# Side-chain replacements in a minibinder against a Flammeovirga redoxin domain

The target was a redoxin domain-containing protein from Flammeovirga, or possibly one domain of it.

Target sequence: MRMHFRIFIIMLLLSSCQQNESDFLKNINSLSLIQVSKSNDFNSDKTIYTFFNTTCHYCQIEIKEIKDNSELEFRDISFILISDENIEVLKEFIKTENLVKINNIKIYKCDELEFFQTFPASKTPTSWVIENNKCIYRELGWTPMKKLLSKFKE

The starting binder was an 86-residue minibinder with two helices joined by a loop.

Starting sequence: SKVIIVIIEIIEAAIFYLQLLRADQEEFDEYQRRQYSDDGDYSDDGDYEEHRKEQAEEYRQQRPGRLQRLLGYFLDYVRELLQQLQ

Co-folded model of the target and the binder:
Amino acid sequence: MRMHFRIFIIMLLLSSCQQNESDFLKNINSLSLIQVSKSNDFNSDKTIYTFFNTTCHYCQIEIKEIKDNSELEFRDISFILISDENIEVLKEFIKTENLVKINNIKIYKCDELEFFQTFPASKTPTSWVIENNKCIYRELGWTPMKKLLSKFKE
Amino acid sequence: SKVIIVIIEIIEAAIFYLQLLRADQEEFDEYQRRQYSDDGDYSDDGDYEEHRKEQAEEYRQQRPGRLQRLLGYFLDYVRELLQQLQ
Repeated sequence: MRMHFRIFIIMLLLSSCQQNESDFLKNINSLSLIQVSKSNDFNSDKTIYTFFNTTCHYCQIEIKEIKDNSELEFRDISFILISDENIEVLKEFIKTENLVKINNIKIYKCDELEFFQTFPASKTPTSWVIENNKCIYRELGWTPMKKLLSKFKE
Repeated sequence: SKVIIVIIEIIEAAIFYLQLLRADQEEFDEYQRRQYSDDGDYSDDGDYEEHRKEQAEEYRQQRPGRLQRLLGYFLDYVRELLQQLQ
């Protein structure tokens, strides 16, 4: 993948963690995401986006939390997981973790440089809590999922 | 001149790369500061507090690899630009 290091919007670099809700949706929609997970029609006004890596310890903890509660406490939440790893690594991860059966998880591949230019300073995991198409909370690093859920107003 | 154009593009790429590094450094420093804060009046679960410090250490250990890959992307781009002069 060749990247052109042209003039990037300097103001985005200066205010990355202070961006409002409309900036997150614009930024995430600007990425060239490739869906790796099986297509499904699950839809929810409550969505959590997570930037993750399959070998990251706290990412594995978060994904286990989602798996263990996906049909219980978390059944009304859409989880969108994004990784910059190779598609084959992500496909194997989906098989190994039995994620095919989970309807409220979607997994996408992003380009590493494109993602970093758009969301500088992200670590894995980083989560964005979205309610009614508005980003209402950002957590850098892992926190128990119940903290993220507590940010939803409903 | 072709040489001048390529030099300008390299300078612009370097500036952009340095701005990404600055943003990453500022967020890393802020994250480390928050995880080791002496402000103990925190309502989170005690297990969560131990995990925050562990995550700060994990972040510190894994970050150099990510920065090395970012440098690699930059150097590959510079190499591509220089090849235009051959």

The site on the target spanned the helix carrying E112 to Q117, the loop from P120 to P125, the strand and loop from Y137 to P144, and the region around Y58. The hydrophobic N-terminal segment lay alongside.

Every structure and effect described here came from computational prediction rather than measurement. Each mutant was built from, and compared with, the best design up to that point, called the current lead.

## 1. Q55D

The replacement Q55D, in the binder's second helix, was computed to be favorable. Q55 had rested against target Y58 and W142 and hydrogen-bonded to the W142 backbone. Aspartate preserved these interactions and added a salt bridge to target K123, a plausible source of the gain. The pose also shifted, bringing binder Y42 against target K147 and binder E58 against target C56 and the H57 backbone. This mutant became the current lead.

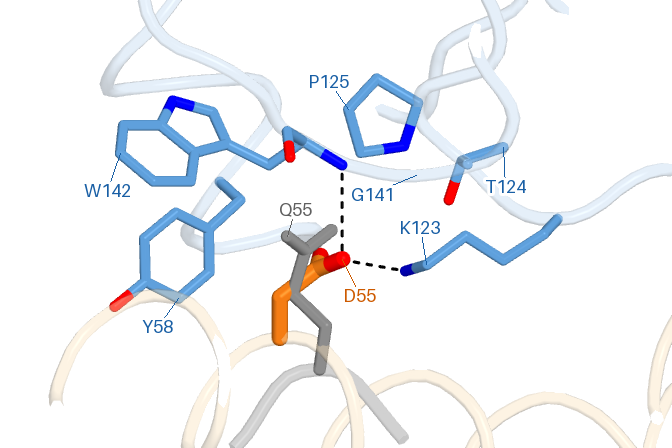
Q55D near target Y58, K123 and W142, with the old side chain in gray, the new one in orange and target residues in blue. Only one of the repeated predictions is pictured each time, with dashes for its possible hydrogen bonds; some don't hold up in repeat predictions, and the text doesn't count them.

## 2. E54N, E58R and Y77W

With E54N, E58R and Y77W together in the second helix, predicted binding was much weaker. Binder E54 had hydrogen-bonded to target Y58, binder E58 to the backbone of target H57 and Y58, and Y77 had lain against target R2 and F5. The mutant could not be placed reliably. Arginine cannot accept hydrogen bonds from backbone amides as glutamate can, which may have mattered, but the three effects were not separable.

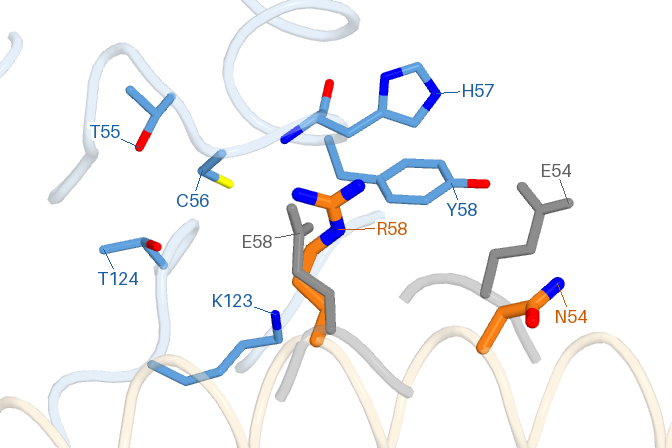
E58R and E54N, overlaid on the earlier design's pose, near target C56, H57 and Y58.

## 3. Y36D

Y36D, in the first helix, left predicted binding essentially unchanged. Neither tyrosine nor aspartate made a consistent contact with the target, which probably explains why so different a side chain was tolerated. The current lead was retained.

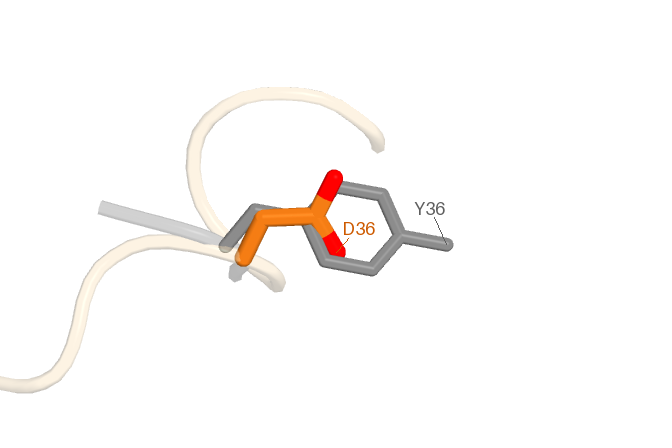
Y36D, with no target residue near enough to be drawn.

## 4. E27K, R66I and R69K

The combination of E27K, R66I and R69K was computed to be highly unfavorable. All three original residues had formed salt bridges with the target: E27, in the first helix, with R138, and R66 and R69, in the second, with D84 and E112 respectively. No dependable pose emerged for the mutant. Lysine at 27 would face a like charge and isoleucine at 66 would remove a charge, although no single cause was established.

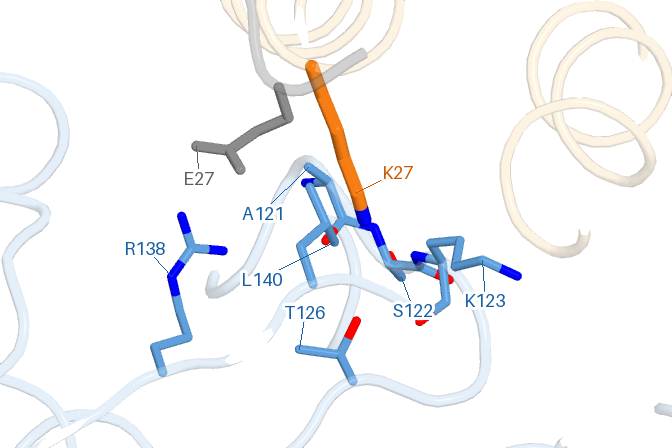
E27K, superimposed on the earlier design's pose, near target A121, R138 and L140.

## 5. L20N, E27M and Y77M

Introducing L20N, E27M and Y77M made predicted binding far weaker. In the first helix, L20 had packed against target Q117 and P120, whereas asparagine only grazed F116 and Q117. M27 touched target A121 and L140 but lacked the salt bridge to R138, and M77 kept target F5 while losing R2. The loss of nonpolar packing and of a charge pair could both have contributed.

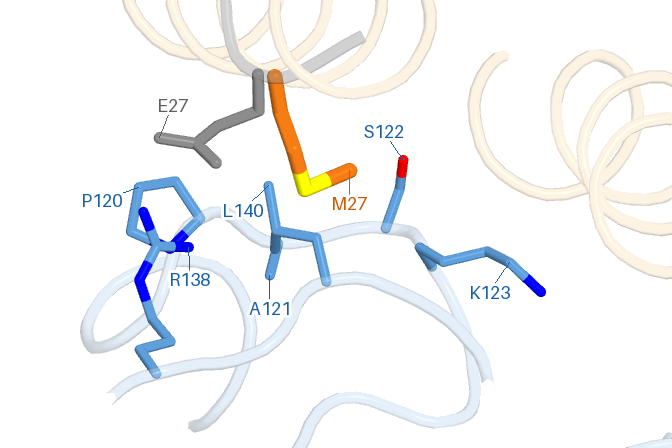
E27M beside target A121, R138 and L140.

## 6. Y77F

Predicted binding was about the same after Y77F. Phenylalanine sat against target R2 and F5 just as tyrosine had, suggesting that the hydroxyl group contributed little at this position of the second helix. The replacement was not carried forward.

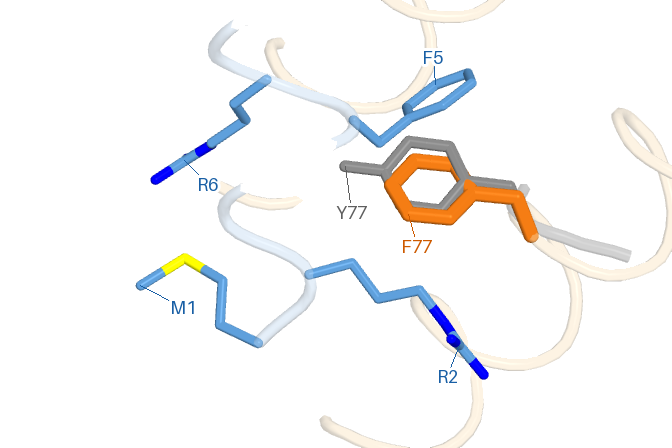
Y77F beside target R2 and F5.

## 7. E27P

On its own, E27P was computed to be strongly unfavorable. Glutamate had touched target A121 and paired with R138, and the proline mutant had no convincing position on the target. Proline removes the charge and also lacks the amide hydrogen needed within a helix, so distortion of the first helix may have compounded the lost salt bridge.

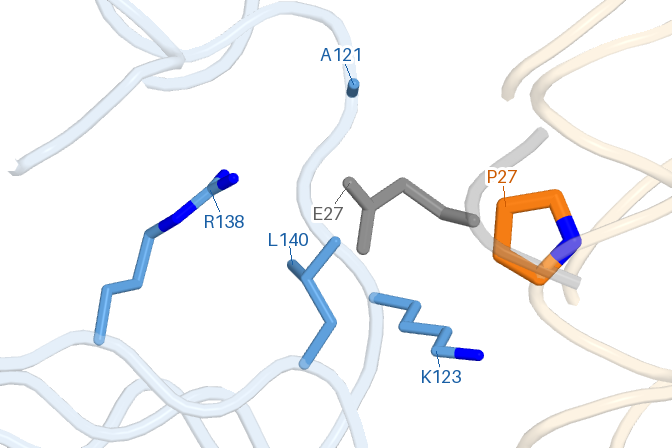
E27P near target A121, R138 and L140.

## 8. F16E

F16E, in the first helix, gave stronger predicted binding. Phenylalanine had packed against target F5, L12 and Q117. Glutamate gave up that packing and formed a hydrogen bond to Q117. A polar partner for the glutamine amide may have been valuable, though the contacts did not show why it would outweigh the lost hydrophobic surface. The current lead now carried Q55D and F16E.

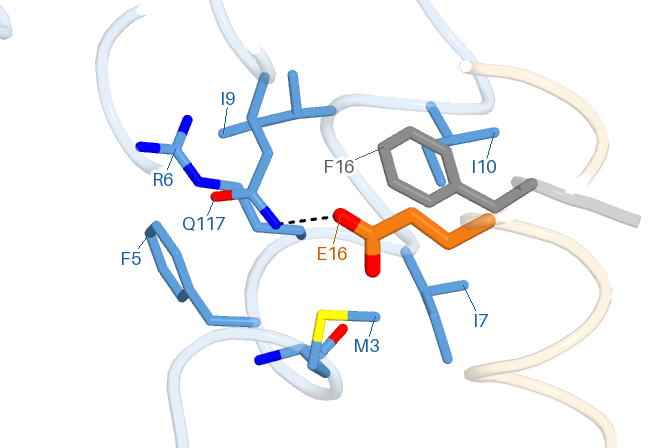
F16E near target F5, I9 and Q117.

## 9. E54Q, R63L and R66F

For the mutant with E54Q, R63L and R66F, all in the second helix, predicted binding was markedly weaker. E54 had hydrogen-bonded to target Y58, R66 had leaned on target F116, and R63 had made no persistent target contact. The modelled complex became too uncertain to read new contacts from, and this mutant alone could not identify the responsible replacement.

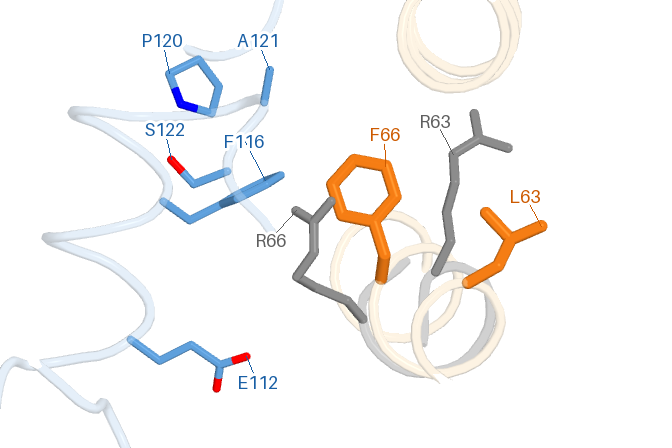
R66F and R63L, shown with target E112, F116 and S122.

## 10. R63L

R63L alone was computed to be very unfavorable, again with no reliable pose. It was therefore sufficient to account for the preceding result. Because R63 had no stable partner on the target, the contacts offered no explanation. The arginine may have supported the binder's own structure or charge balance.

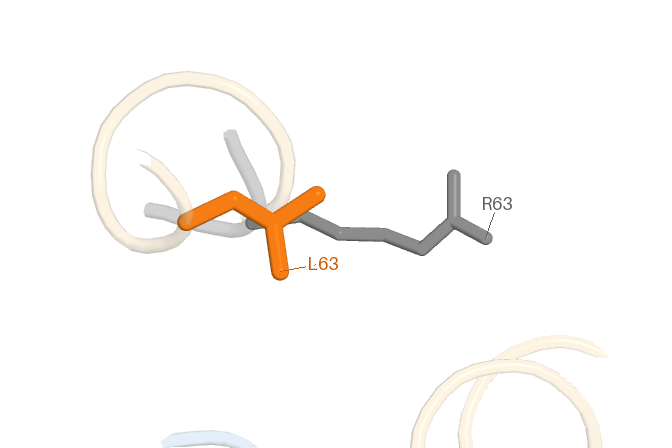
R63L, overlaid on the earlier design's pose, with no target residue within drawing range.

## 11. Q62M

Predicted binding became much weaker with Q62M. From the second helix, glutamine had hydrogen-bonded to both the side chain and the backbone of target T124. Methionine is similar in size but has no amide to make those bonds, which may be why the mutant did not settle into a credible pose.

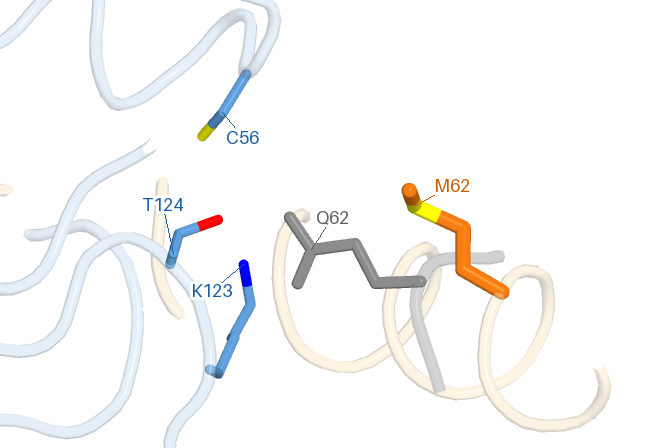
Q62M, placed on the earlier design's pose, near target C56, K123 and T124.

## 12. E54Q

Taken singly, E54Q had no appreciable computed effect. Glutamine reproduced the packing and the hydrogen bond that glutamate had made with target Y58. The position thus appeared not to require a negative charge, since a neutral amide served equally well. The current lead kept E54.

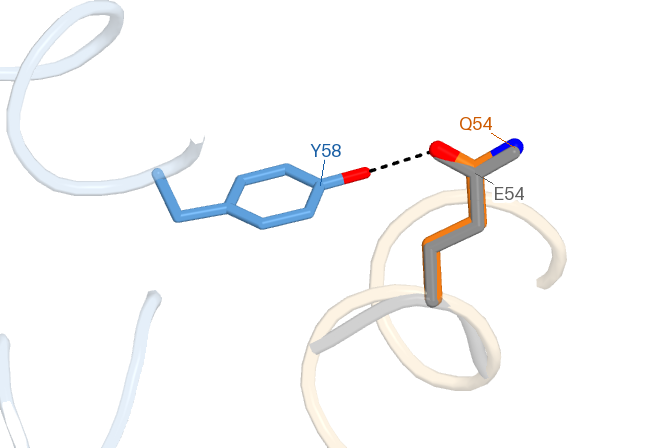
E54Q beside target Y58.

## 13. E27D

The replacement E27D was computed to be roughly neutral. The shorter acid maintained the salt bridge with target R138 and touched L140 instead of A121. Elsewhere, binder Q62 lost its bond to the target T124 backbone without evident cost. Of the residues tried at 27, only aspartate conserved both the charge and the predicted binding, consistent with a role for the R138 pairing. It was not adopted.

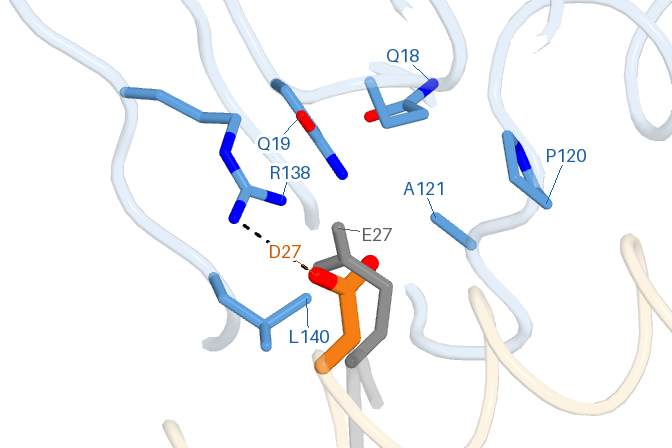
E27D near target A121, R138 and L140.

## 14. D39W

D39W, in the binder's connecting loop, made little difference to predicted binding. Aspartate had only brushed target K147, and tryptophan found no lasting contact. A large aromatic group apparently offered nothing without a surface to pack against, and the current lead stood.

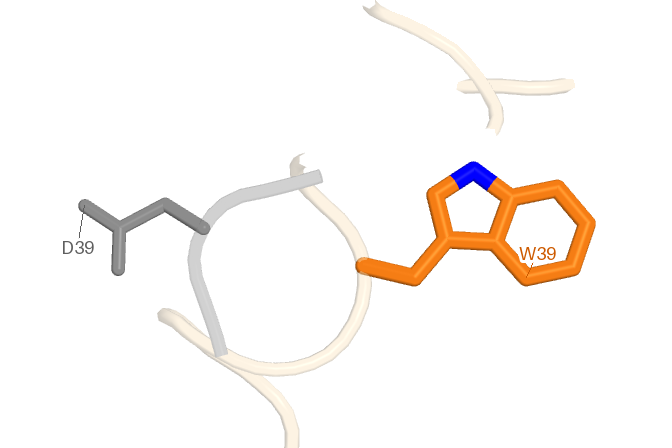
D39W, with the old binder overlaid on the new pose and no target residue close enough to draw.

## 15. Q19L, L20M and D55E

Together, Q19L, L20M and D55E were computed to be unfavorable. In the first helix, L19 gained a contact with target L12, and M20 covered target F116 and Q117 as leucine had. E55 kept the K123 salt bridge and the W142 backbone bond and also touched target G141. However, binder Q62 lost both hydrogen bonds to target T124, and binder E58 came away from target C56. The longer acid at 55 may have displaced its neighbors, but it was not tested alone.

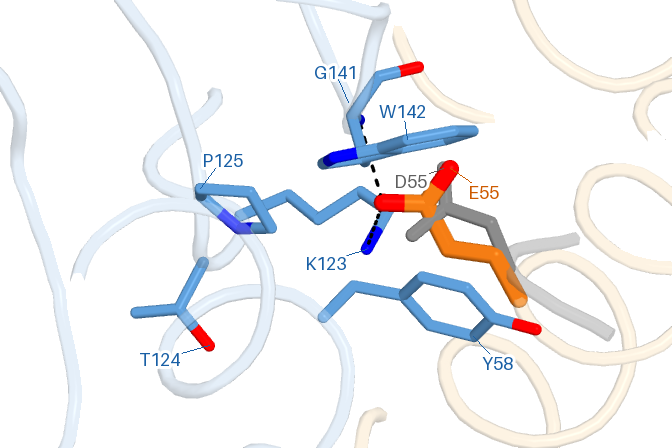
D55E among target Y58, K123, T124 and W142.

## 16. R34Q

With R34Q in the first helix, predicted binding stayed much as it was. Arginine had lain at the margin of target R138, E139 and L140. Glutamine hydrogen-bonded to E139 and the L140 backbone, and binder E30 gained contact with L140. Such bonds may merely have replaced bonds to water. The current lead kept R34.

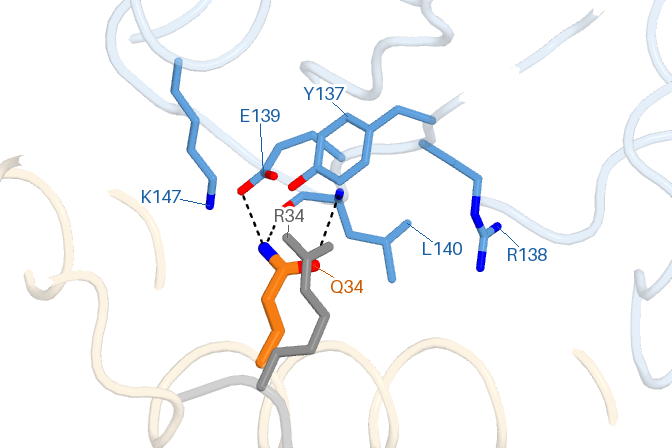
R34Q beside target R138, E139 and L140.

## 17. I5T, E16W and R66F

The mutant combining I5T, E16W and R66F showed stronger predicted binding. Position 5, in the first helix, had no regular target contact before or after. W16 kept the hydrogen bond to target Q117 and added packing against M3, F5, F8, L113 and Q117. Tryptophan plausibly suited this spot because its indole combines a broad nonpolar face with a hydrogen-bond donor.

Whereas R66 had touched only target F116, F66 contacted E112, F116 and S122. Binder A23 also reached target F116, and binder R34 bonded to the target R138 backbone, while L20 lost target Q117 and Q62 lost its T124 backbone bond. The two aromatic residues were the likelier contributors, but neither was isolated. All three replacements entered the current lead.

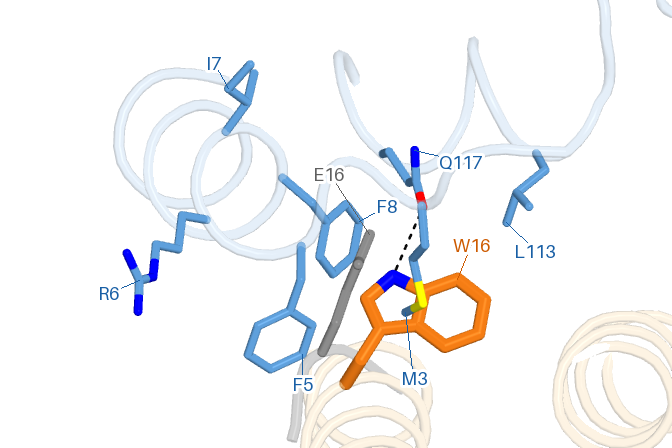
E16W among target M3, F5, F8, L113 and Q117.

## 18. E27P, E30R and Y73L

E27P, E30R and Y73L in combination were computed to be severely unfavorable. In the first helix, E27 and E30 had both formed salt bridges with target R138. In the second, Y73 had hydrogen-bonded to target E112 and packed against L113. No trustworthy pose was obtained. E27P had already been highly unfavorable alone in an earlier lead, so the likely charge repulsion from R30 and the missing hydroxyl at 73 could not be assessed.

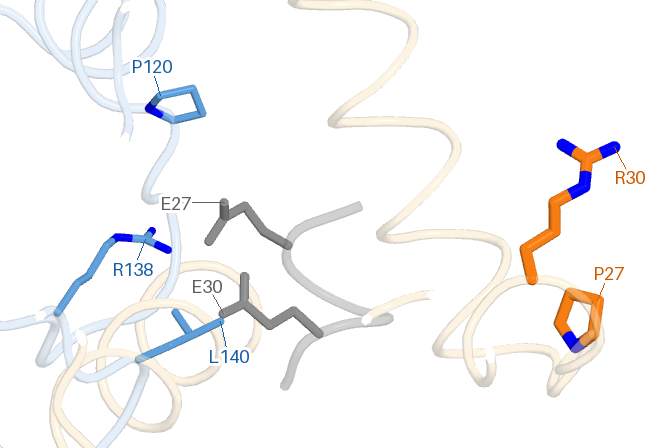
E30R and E27P, overlaid on the earlier design's pose, near target P120, R138 and L140.

## The resulting design

The best design overall was mutant 17, which differed from the start by I5T, F16W, Q55D and R66F. Its predicted binding was far stronger than that of the starting binder, and its interface was modelled with confidence.

Final sequence: SKVITVIIEIIEAAIWYLQLLRADQEEFDEYQRRQYSDDGDYSDDGDYEEHRKEDAEEYRQQRPGFLQRLLGYFLDYVRELLQQLQ

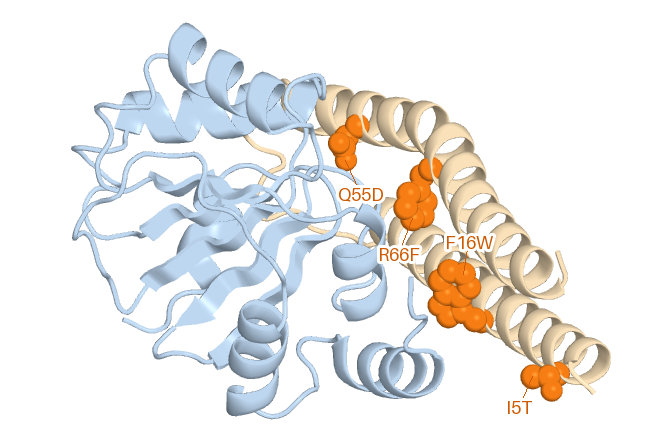
The whole final complex, with the target in pale blue, the binder in pale orange and the side chains that differ from the start as orange spheres.

## What the predictions favored

On the nonpolar side of the site, the predictions favored a residue at binder position 16 able to hydrogen-bond to target Q117. The best design used tryptophan, which also covered target F5, F8 and L113. Binder L20, A23, F66 and L70 gathered around target F116, while R69 and Y73 engaged target E112.

On the polar side, they favored aspartate at binder position 55, paired with target K123 and bonded to the W142 backbone, and an acid at 27 facing target R138. Glutamine was preferred to methionine at 62, near target T124, and either glutamate or glutamine at 54 served target Y58.

The predictions argued against proline at 27 and against leucine in place of R63, even though that arginine had no steady target contact. Mutants that put positive charge opposite target R138, or a small polar residue at 20, also fared poorly, although always with other replacements present. The changes tried at binder positions 34, 36 and 39, and removal of the hydroxyl at 77, offered no computed advantage.